Biochemist: The target is the phosphohistidine phosphatase SixA from Leptonema illini.

Target sequence: MKLVLMRHAEAVEVPEKGERALTAKGHRDAEKMGRMLRSSGWQWTEVRSSPVLRARQTAEHIAPLLHTQHRIDPLLQPGVTPEQFLGGLDGLVQSSAQLCIFHMPDIAYVASRLLGIESSHLFFSPGSALAVNMASRGGECIQIFQYQPDFIG

Starting minibinder: MPTLEELRKMSAKEIVAEAKRVFRKERDLLEGFAREIAPGVKRGDDEPLDDYLARVAEAAEGEREKVARKYAIFQKWGEQFLRYQ

A model of the two together, with the target as the first chain:
């Protein structure tokens, strides 16, 4: 079973009002990443996102491209711990994929727990994603790829 | 980049000022750092970030070892972002 950890795409740093929304580049990068994930040919069960605007906007580009549903998941809000994240992973089917869109630094801490790599060595630029193959019996997680939008042509 | 030993000699206010400089274009990391060093300090709905960070620095001064160790991790990400730009 496949788990993809993705940092939301580029967002404005100082919004005029309200929450930080994606930049024009952030919108384009979310679409590029969605097309790249679609090209995997995997069976996607769900796109989960943090409830914040920039993560929701990222997921809104991607879920339709993956032919699956977007679920806003309060668990993925800024500050989620690896223990909370892993405790919220439900019912992953062995041959399925799930996408989780959330935040630095949390995503680096989760990836560190999954891969056994020190978190300071795990860097997630906006819109980047890490795919892992999760063992169903609690065996080791294996990295499949790590991509960022700027690597996609 | 300061070593952990050098960071241990800095006040929480000095480390927060360094974080503001390094993460000026990475608000998620800056806010994440603030949240980790002073989890009891919440940002107000309309509170300017600089005012929030000042309250965070004040609250974290009594825990300078924690602040130094947390920033040592965050600065590695900060250096990556600076080089990436």
């Amino acid at each position: 079973m496949k788990l993809v950890l993705m940092r939301h795409a580029e967002a404005v740093e100082v919004p005029e009002k309200g929450e930080r929304a994606l930049t024009a580049k952030g919108h384009r990068d979310a679409e590029k990443m969605g097309r790249m994930l679609r090209s995997s040919g995997w069976q996607w069960t769900e796109v989960r996102s943090s409830p914040v605007l920039r993560a929701r906007q990222t997921a809104e580009h991607i879920a339709p491209l993956l032919h699956t549903q977007h679920r806003i998941d309060p668990l993925l809000q800024p500050g989620v711990t690896p223990e909370q994240f892993l405790g919220g992973l439900d019912g992953l089917v062995q041959s399925s994929a799930q996408l989780c869109i959330f935040h630095m630094p949390d995503i680096a801490y989760v990836a560190s727990r999954l891969l056994g790599i020190e978190s300071s060595h795990l860097f997630f630029s906006p819109g980047s994603a890490l795919a892992v193959n999760m063992a169903s019996r609690g065996g080791e997680c294996i990295q499949i790829f790590q991509y960022q939008p700027d690597f996609i042509g | 980049m300061p070593t952990l030993e050098e960071l241990r000699k800095m006040s929480a206010k000095e480390i927060v000022a360094e974080a503001k400089r390094v993460f000026r274009k990475e608000r998620d990391l800056l806010e994440g750092f603030a949240r980790e060093i002073a989890p009891g300090v919440k940002r107000g709905d309309d509170e300017p970030l600089d005012d929030y960070l000042a309250r965070v620095a004040e609250a974290a001064e009594g825990e300078r070892e924690k602040v130094a160790r947390k920033y040592a991790i965050f600065q590695k990400w900060g250096e990556q972002f600076l080089r990436y730009q």

Structural biologist: Every structure and change in binding here comes from a computational model assessing predicted interfaces, and none is measured.

Biochemist: What happens with the binder replacements D to N at position 28, L to F at 29 and Y to E at 84?

Structural biologist: The variant is predicted to bind far worse, with no reliable pose. Originally, D28 in binder helix 3 forms salt bridges with target R7, R20 and R54 and a hydrogen bond with H8. L29 rests on target M104 and P105, while Y84 is peripheral. Losing the charge among those arginines is the likeliest cause.

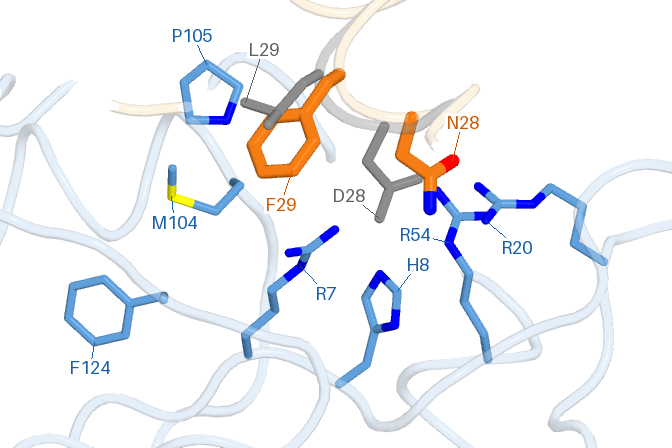
D to N at position 28 and L to F at 29 are overlaid on the earlier pose, with old side chains gray, new ones orange and target residues, including R7, R20 and M104, blue. Only one of the repeated predictions is pictured each time, with dashes for its possible hydrogen bonds; only those that persist from model to model count as bonds in the text.

Biochemist: And R to M at position 27, D to E at 28 and E to Y at 36?

Structural biologist: That underperforms badly in silico and cannot be placed confidently. Glutamate keeps the charge but may be too long for the arginine cluster. Binder R27's packing on target E13 and E36's hydrogen bond to target Y109 are also at stake.

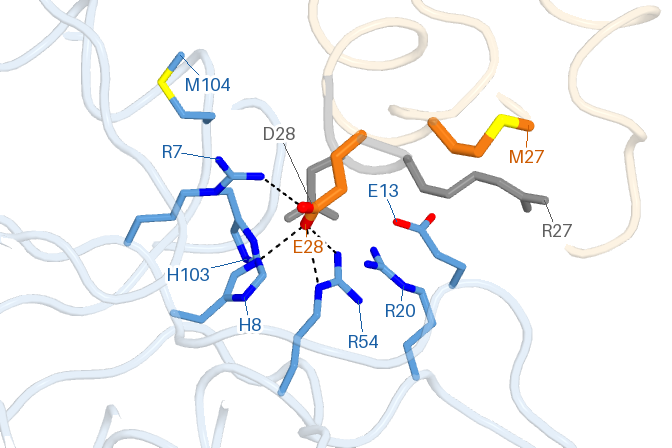
D to E at position 28 and R to M at 27 appear with target R7, E13 and R54.

Biochemist: What about R to L at position 27, D to A at 28 and F to L at 81?

Structural biologist: It is a much poorer predicted binder, with uncertain placement. Alanine cannot form salt bridges, and leucine offers less surface where F81, in binder helix 5, meets target R7, F123 and F124.

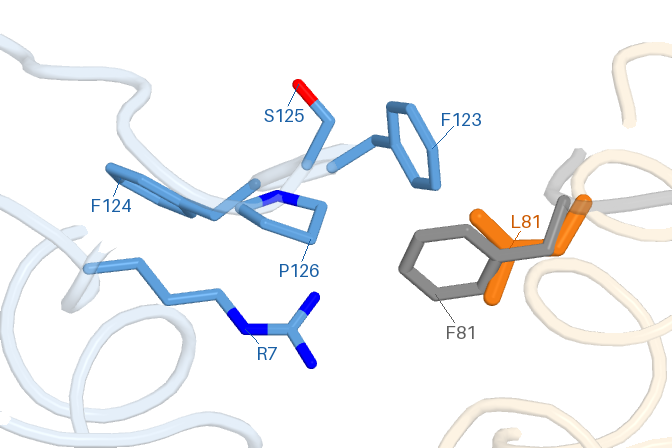
F to L at position 81 is overlaid on the earlier pose beside target R7, F123 and F124.

Biochemist: R to K at position 27 with D to L at 28?

Structural biologist: The pair is expected to hurt greatly, and no dependable pose emerges. Lysine preserves the positive charge, so suspicion falls on putting a hydrophobic leucine among the target's arginines.

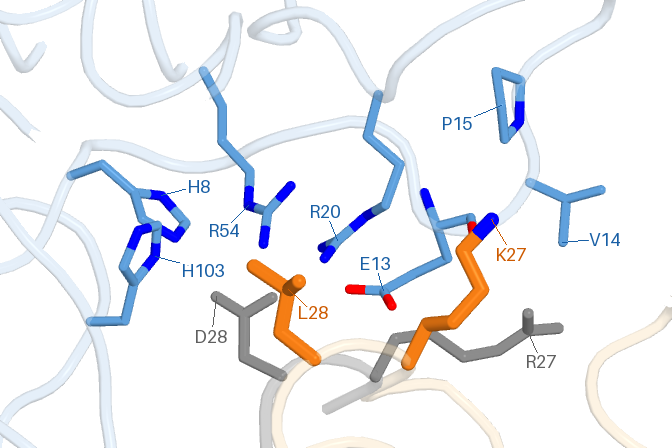
D to L at position 28 and R to K at 27 are superimposed on the earlier pose near target E13, R20 and R54.

Biochemist: How do K to E at position 25, R to K at 35 and I to L at 73 fare?

Structural biologist: Predicted binding is far worse, with no settled pose. In the incumbent, still the starting design, K25 grazes target E13, R35 lies against target P78 and I73 against target S120. The new acid might repel E13, though the conservative replacements could also disturb packing.

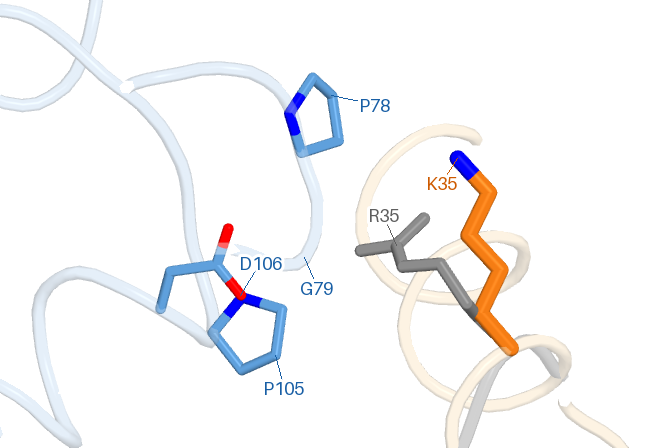
R to K at position 35 is laid onto the earlier pose near target P78 and G79.

Biochemist: Next, R to K at position 27, K to F at 76 and F to W at 81?

Structural biologist: This step underperforms heavily in silico, leaving the pose unresolved. Binder K76 normally rests on target S120 and F81 on target F123, so bulkier rings may crowd those surfaces.

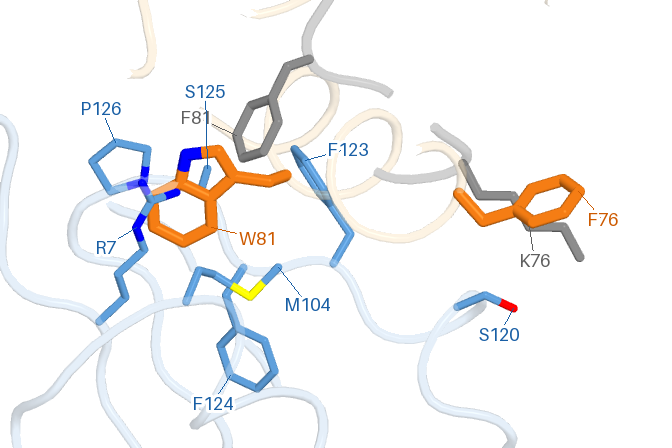
F to W at position 81 and K to F at 76 are overlaid on the earlier pose by target S120 and F123.

Biochemist: K to Y at position 25, R to F at 27 and Q to W at 80?

Structural biologist: That is a poorer predicted binder, though the drop is less severe. The aromatics replace flexible polar residues that meet target E13 and F123. They may fit less easily, but without a trustworthy pose the cause stays open.

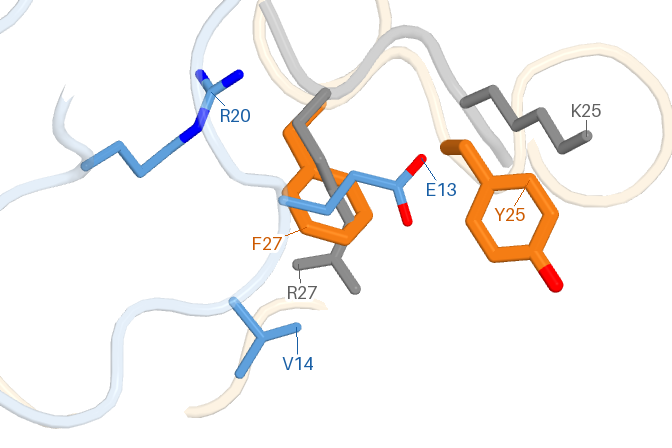
R to F at position 27 and K to Y at 25 appear with target E13 and R20.

Biochemist: What of K to Y at position 25, E to A at 26 and L to V at 29?

Structural biologist: They are expected to hurt substantially, and placement is unreliable. Alanine cannot keep the salt bridge from the binder's loop residue E26 to target R7, and the shorter valine may miss target M104 and P105.

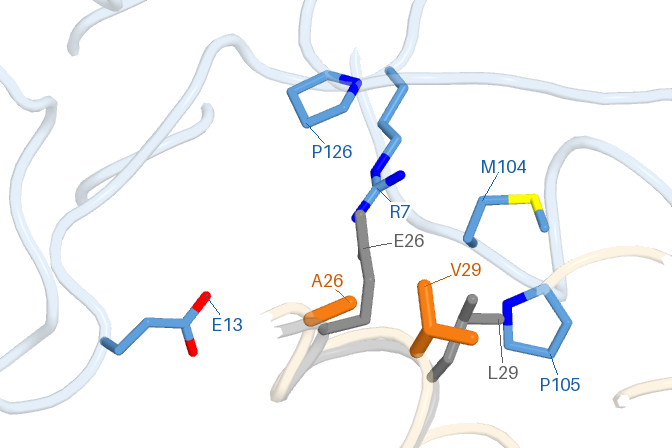
L to V at position 29 and E to A at 26 are shown with target R7, M104 and P105.

Biochemist: D to Y at position 28 with F to H at 81?

Structural biologist: The design is predicted to bind much worse and has no clear pose. A large neutral ring replaces the carboxylate facing the target's arginines, while the more polar histidine probably suits target F123 and F124 less well.

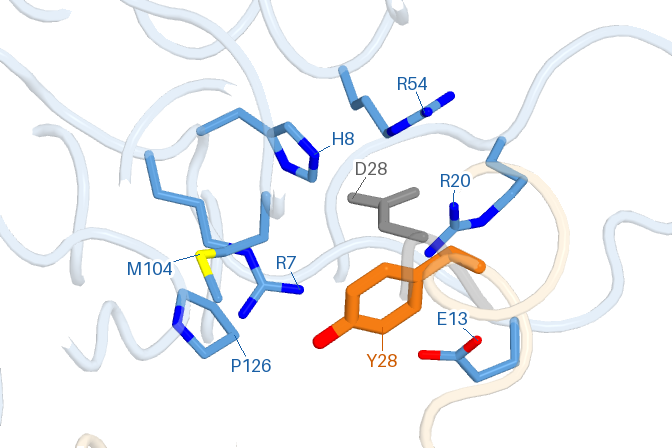
D to Y at position 28 is superimposed on the earlier pose among target R7, R20 and R54.

Biochemist: And F to Y at position 74 with Y to S at 84?

Structural biologist: This outperforms the start by a wide margin in silico and becomes the incumbent. Both sit in binder helix 5. Y74 retains the packing on target P105, while S84 gives up a glancing contact with target Q148 and D150. Elsewhere, binder R27 gains packing on target R20, and W77 on target F123. The binder may seat better, but neither replacement can be credited alone.

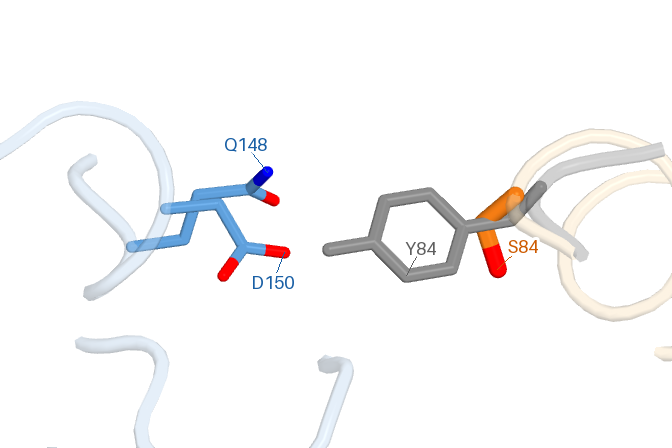
Y to S at position 84 is shown with target Q148 and D150.

Biochemist: From there, K to E at position 25 and R to E at 27?

Structural biologist: The result is predicted to bind worse. Binder E27 keeps its backbone hydrogen bond to target E13 but loses the packing on R20 and brings a negative charge close to E13, plausibly causing repulsion. Position 25 still only brushes that residue.

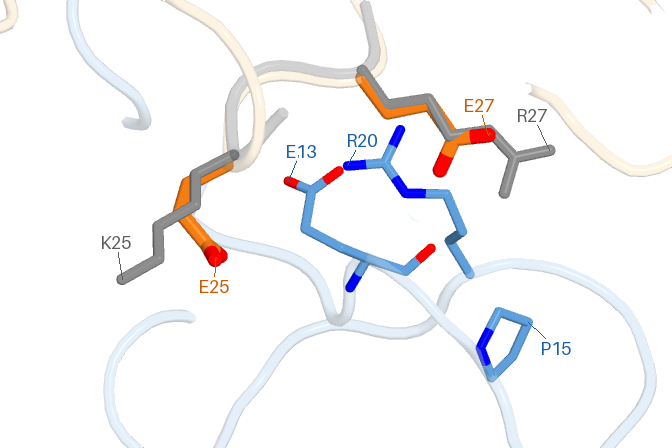
R to E at position 27 and K to E at 25 appear beside target E13 and R20.

Biochemist: R to N at position 27, E to R at 36 and I to M at 73?

Structural biologist: That set underperforms sharply in silico, without a credible pose. Asparagine may be too short to reach target R20, and the other replacements could upset contacts with target Y109 and S120.

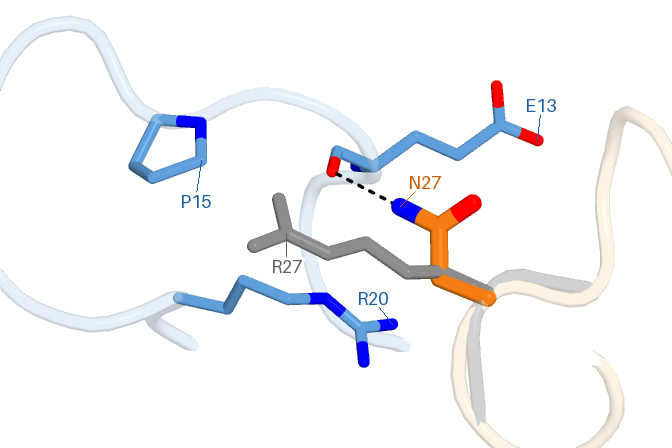
R to N at position 27 is drawn with target E13, P15 and R20.

Biochemist: What about P to F at position 2, R to S at 24 and E to D at 26?

Structural biologist: This is a better predicted binder, and all three loop replacements carry forward. Positions 2 and 24 have no persistent target contact before or after, and D26 keeps the salt bridge to target R7. A shorter acid might hold it more neatly, but the contacts do not explain the gain.

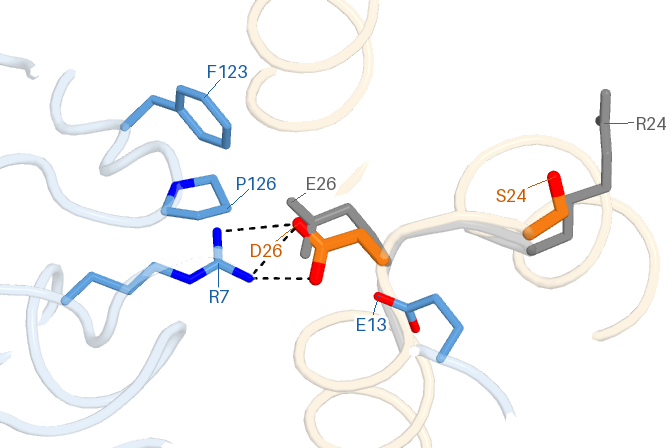
E to D at position 26 and R to S at 24 appear with target R7 and E13.

Biochemist: Then D to E at position 26, L to R at 29 and Q to E at 80?

Structural biologist: Expected binding is far worse, and the pose is undetermined. Besides restoring the longer acid, this introduces charges where binder L29 meets target M104 and Q80 meets target F123. Those nonpolar partners probably offer little compensation for shedding water.

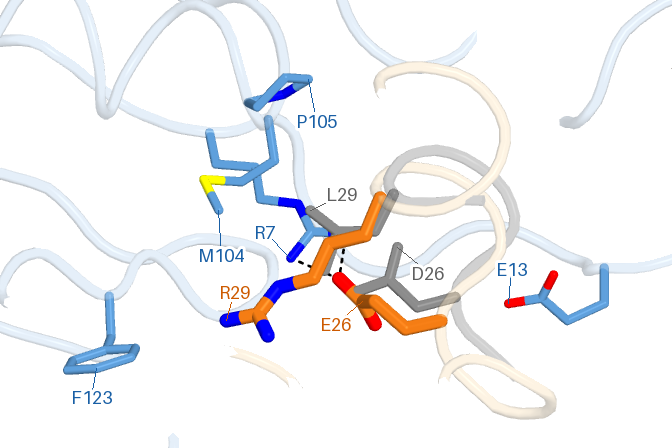
L to R at position 29 and D to E at 26 are shown with target R7 and M104.

Biochemist: R to L at position 27 with D to Y at 46?

Structural biologist: It roughly ties in silico, so the incumbent stays. Binder L27 still lies against target E13 and R20, losing the hydrogen bonds to E13 but also the like charge beside R20. Those effects may cancel. Position 46 makes no lasting contact.

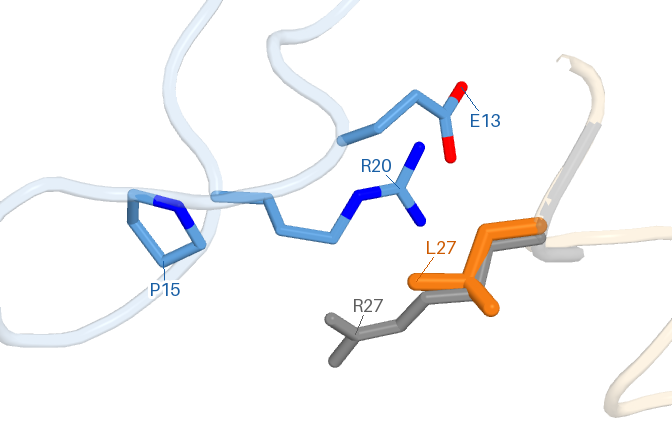
R to L at position 27 appears beside target E13 and R20.

Biochemist: K to N at position 25, I to G at 73 and Y to F at 74?

Structural biologist: Together they are expected to hurt severely. Glycine nearly abandons target S120 and may destabilize binder helix 5. The other positions keep their contacts, although reversing the earlier replacement at 74 could contribute.

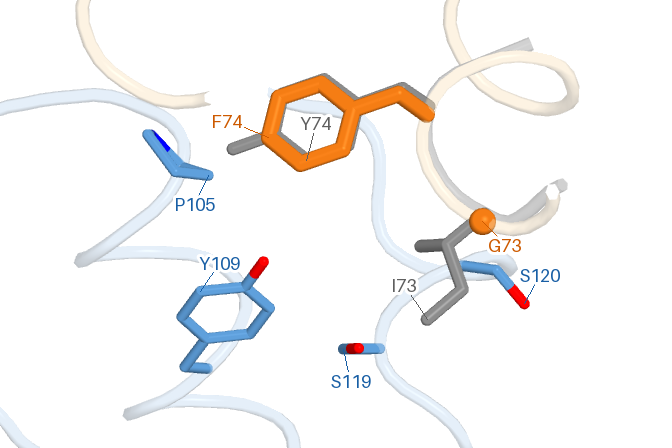
Y to F at position 74 and I to G at 73 are drawn with target P105 and S120.

Biochemist: How about K to I at position 70, W to H at 77 and S to W at 84?

Structural biologist: That gives a far poorer predicted binder with no convincing placement. The incumbent's W77 nestles against target M104, P105, A108, Y109, S119, S120 and F123, hydrogen bonding to the backbone of S119 and L122. Histidine probably cannot fill that space. Isoleucine also forfeits K70's hydrogen bond to target Y109, and W84 adds bulk at the rim.

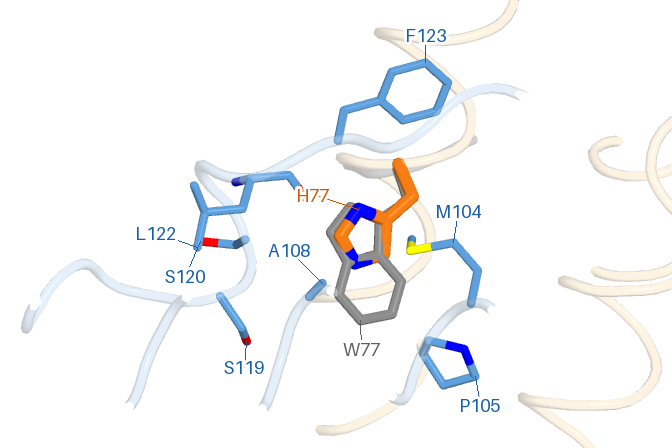
W to H at position 77 is shown among target M104, A108, L122 and F123.

Biochemist: And D to E at position 26, L to P at 29 and I to S at 73?

Structural biologist: The variant underperforms greatly in silico. Binder E26 still pairs with target R7 and P29 meets target M104, but S73 hardly reaches target S120, and binder R27 loses contact with target R20. Reduced packing and proline's constraint on helix 3 are both plausible causes.

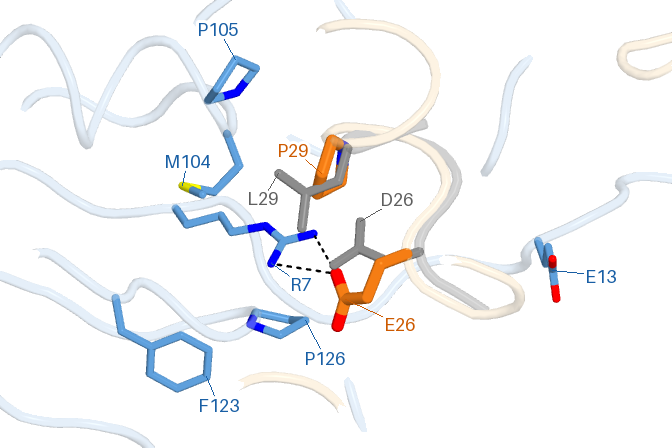
D to E at position 26 and L to P at 29 appear with target R7 and M104.

Biochemist: Which design is best overall?

Structural biologist: The one carrying F2, S24, D26, Y74 and S84. It is predicted to bind far better than the start, with a confidently modelled interface.

Final sequence: MFTLEELRKMSAKEIVAEAKRVFSKDRDLLEGFAREIAPGVKRGDDEPLDDYLARVAEAAEGEREKVARKYAIYQKWGEQFLRSQ

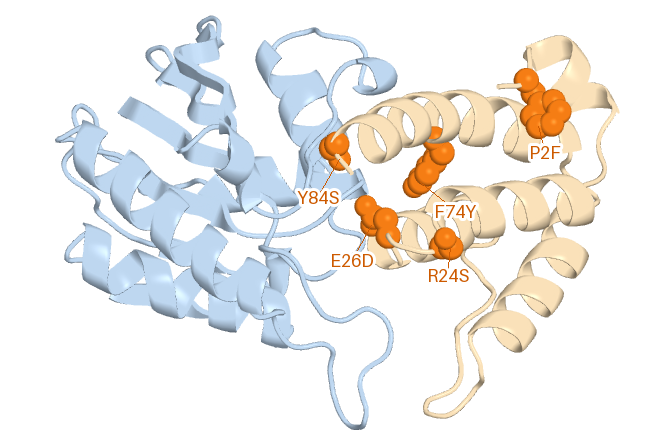
The final complex shows the target in pale blue and the binder in pale orange, with side chains that differ from the start as orange spheres.

Biochemist: What does this target want from a binder?

Structural biologist: The predictions favor short acids facing its arginines: binder D28 for target R7, R20 and R54, and D26 for R7. They also favor broad packing around binder W77, with L29 on target M104, I73 on S120, Y74 on P105 and F81 on F123. Polar E36 and K70 on the binder supply hydrogen bonds to target Y109. Position 27 appears to accept arginine or leucine, and a small residue seems suitable at 84.

Because replacements always come in groups, individual preferences remain inferences. Still, the predictions argue against replacing D28, shrinking I73 or W77, placing an acid beside target E13, or adding charge against target M104 and F123.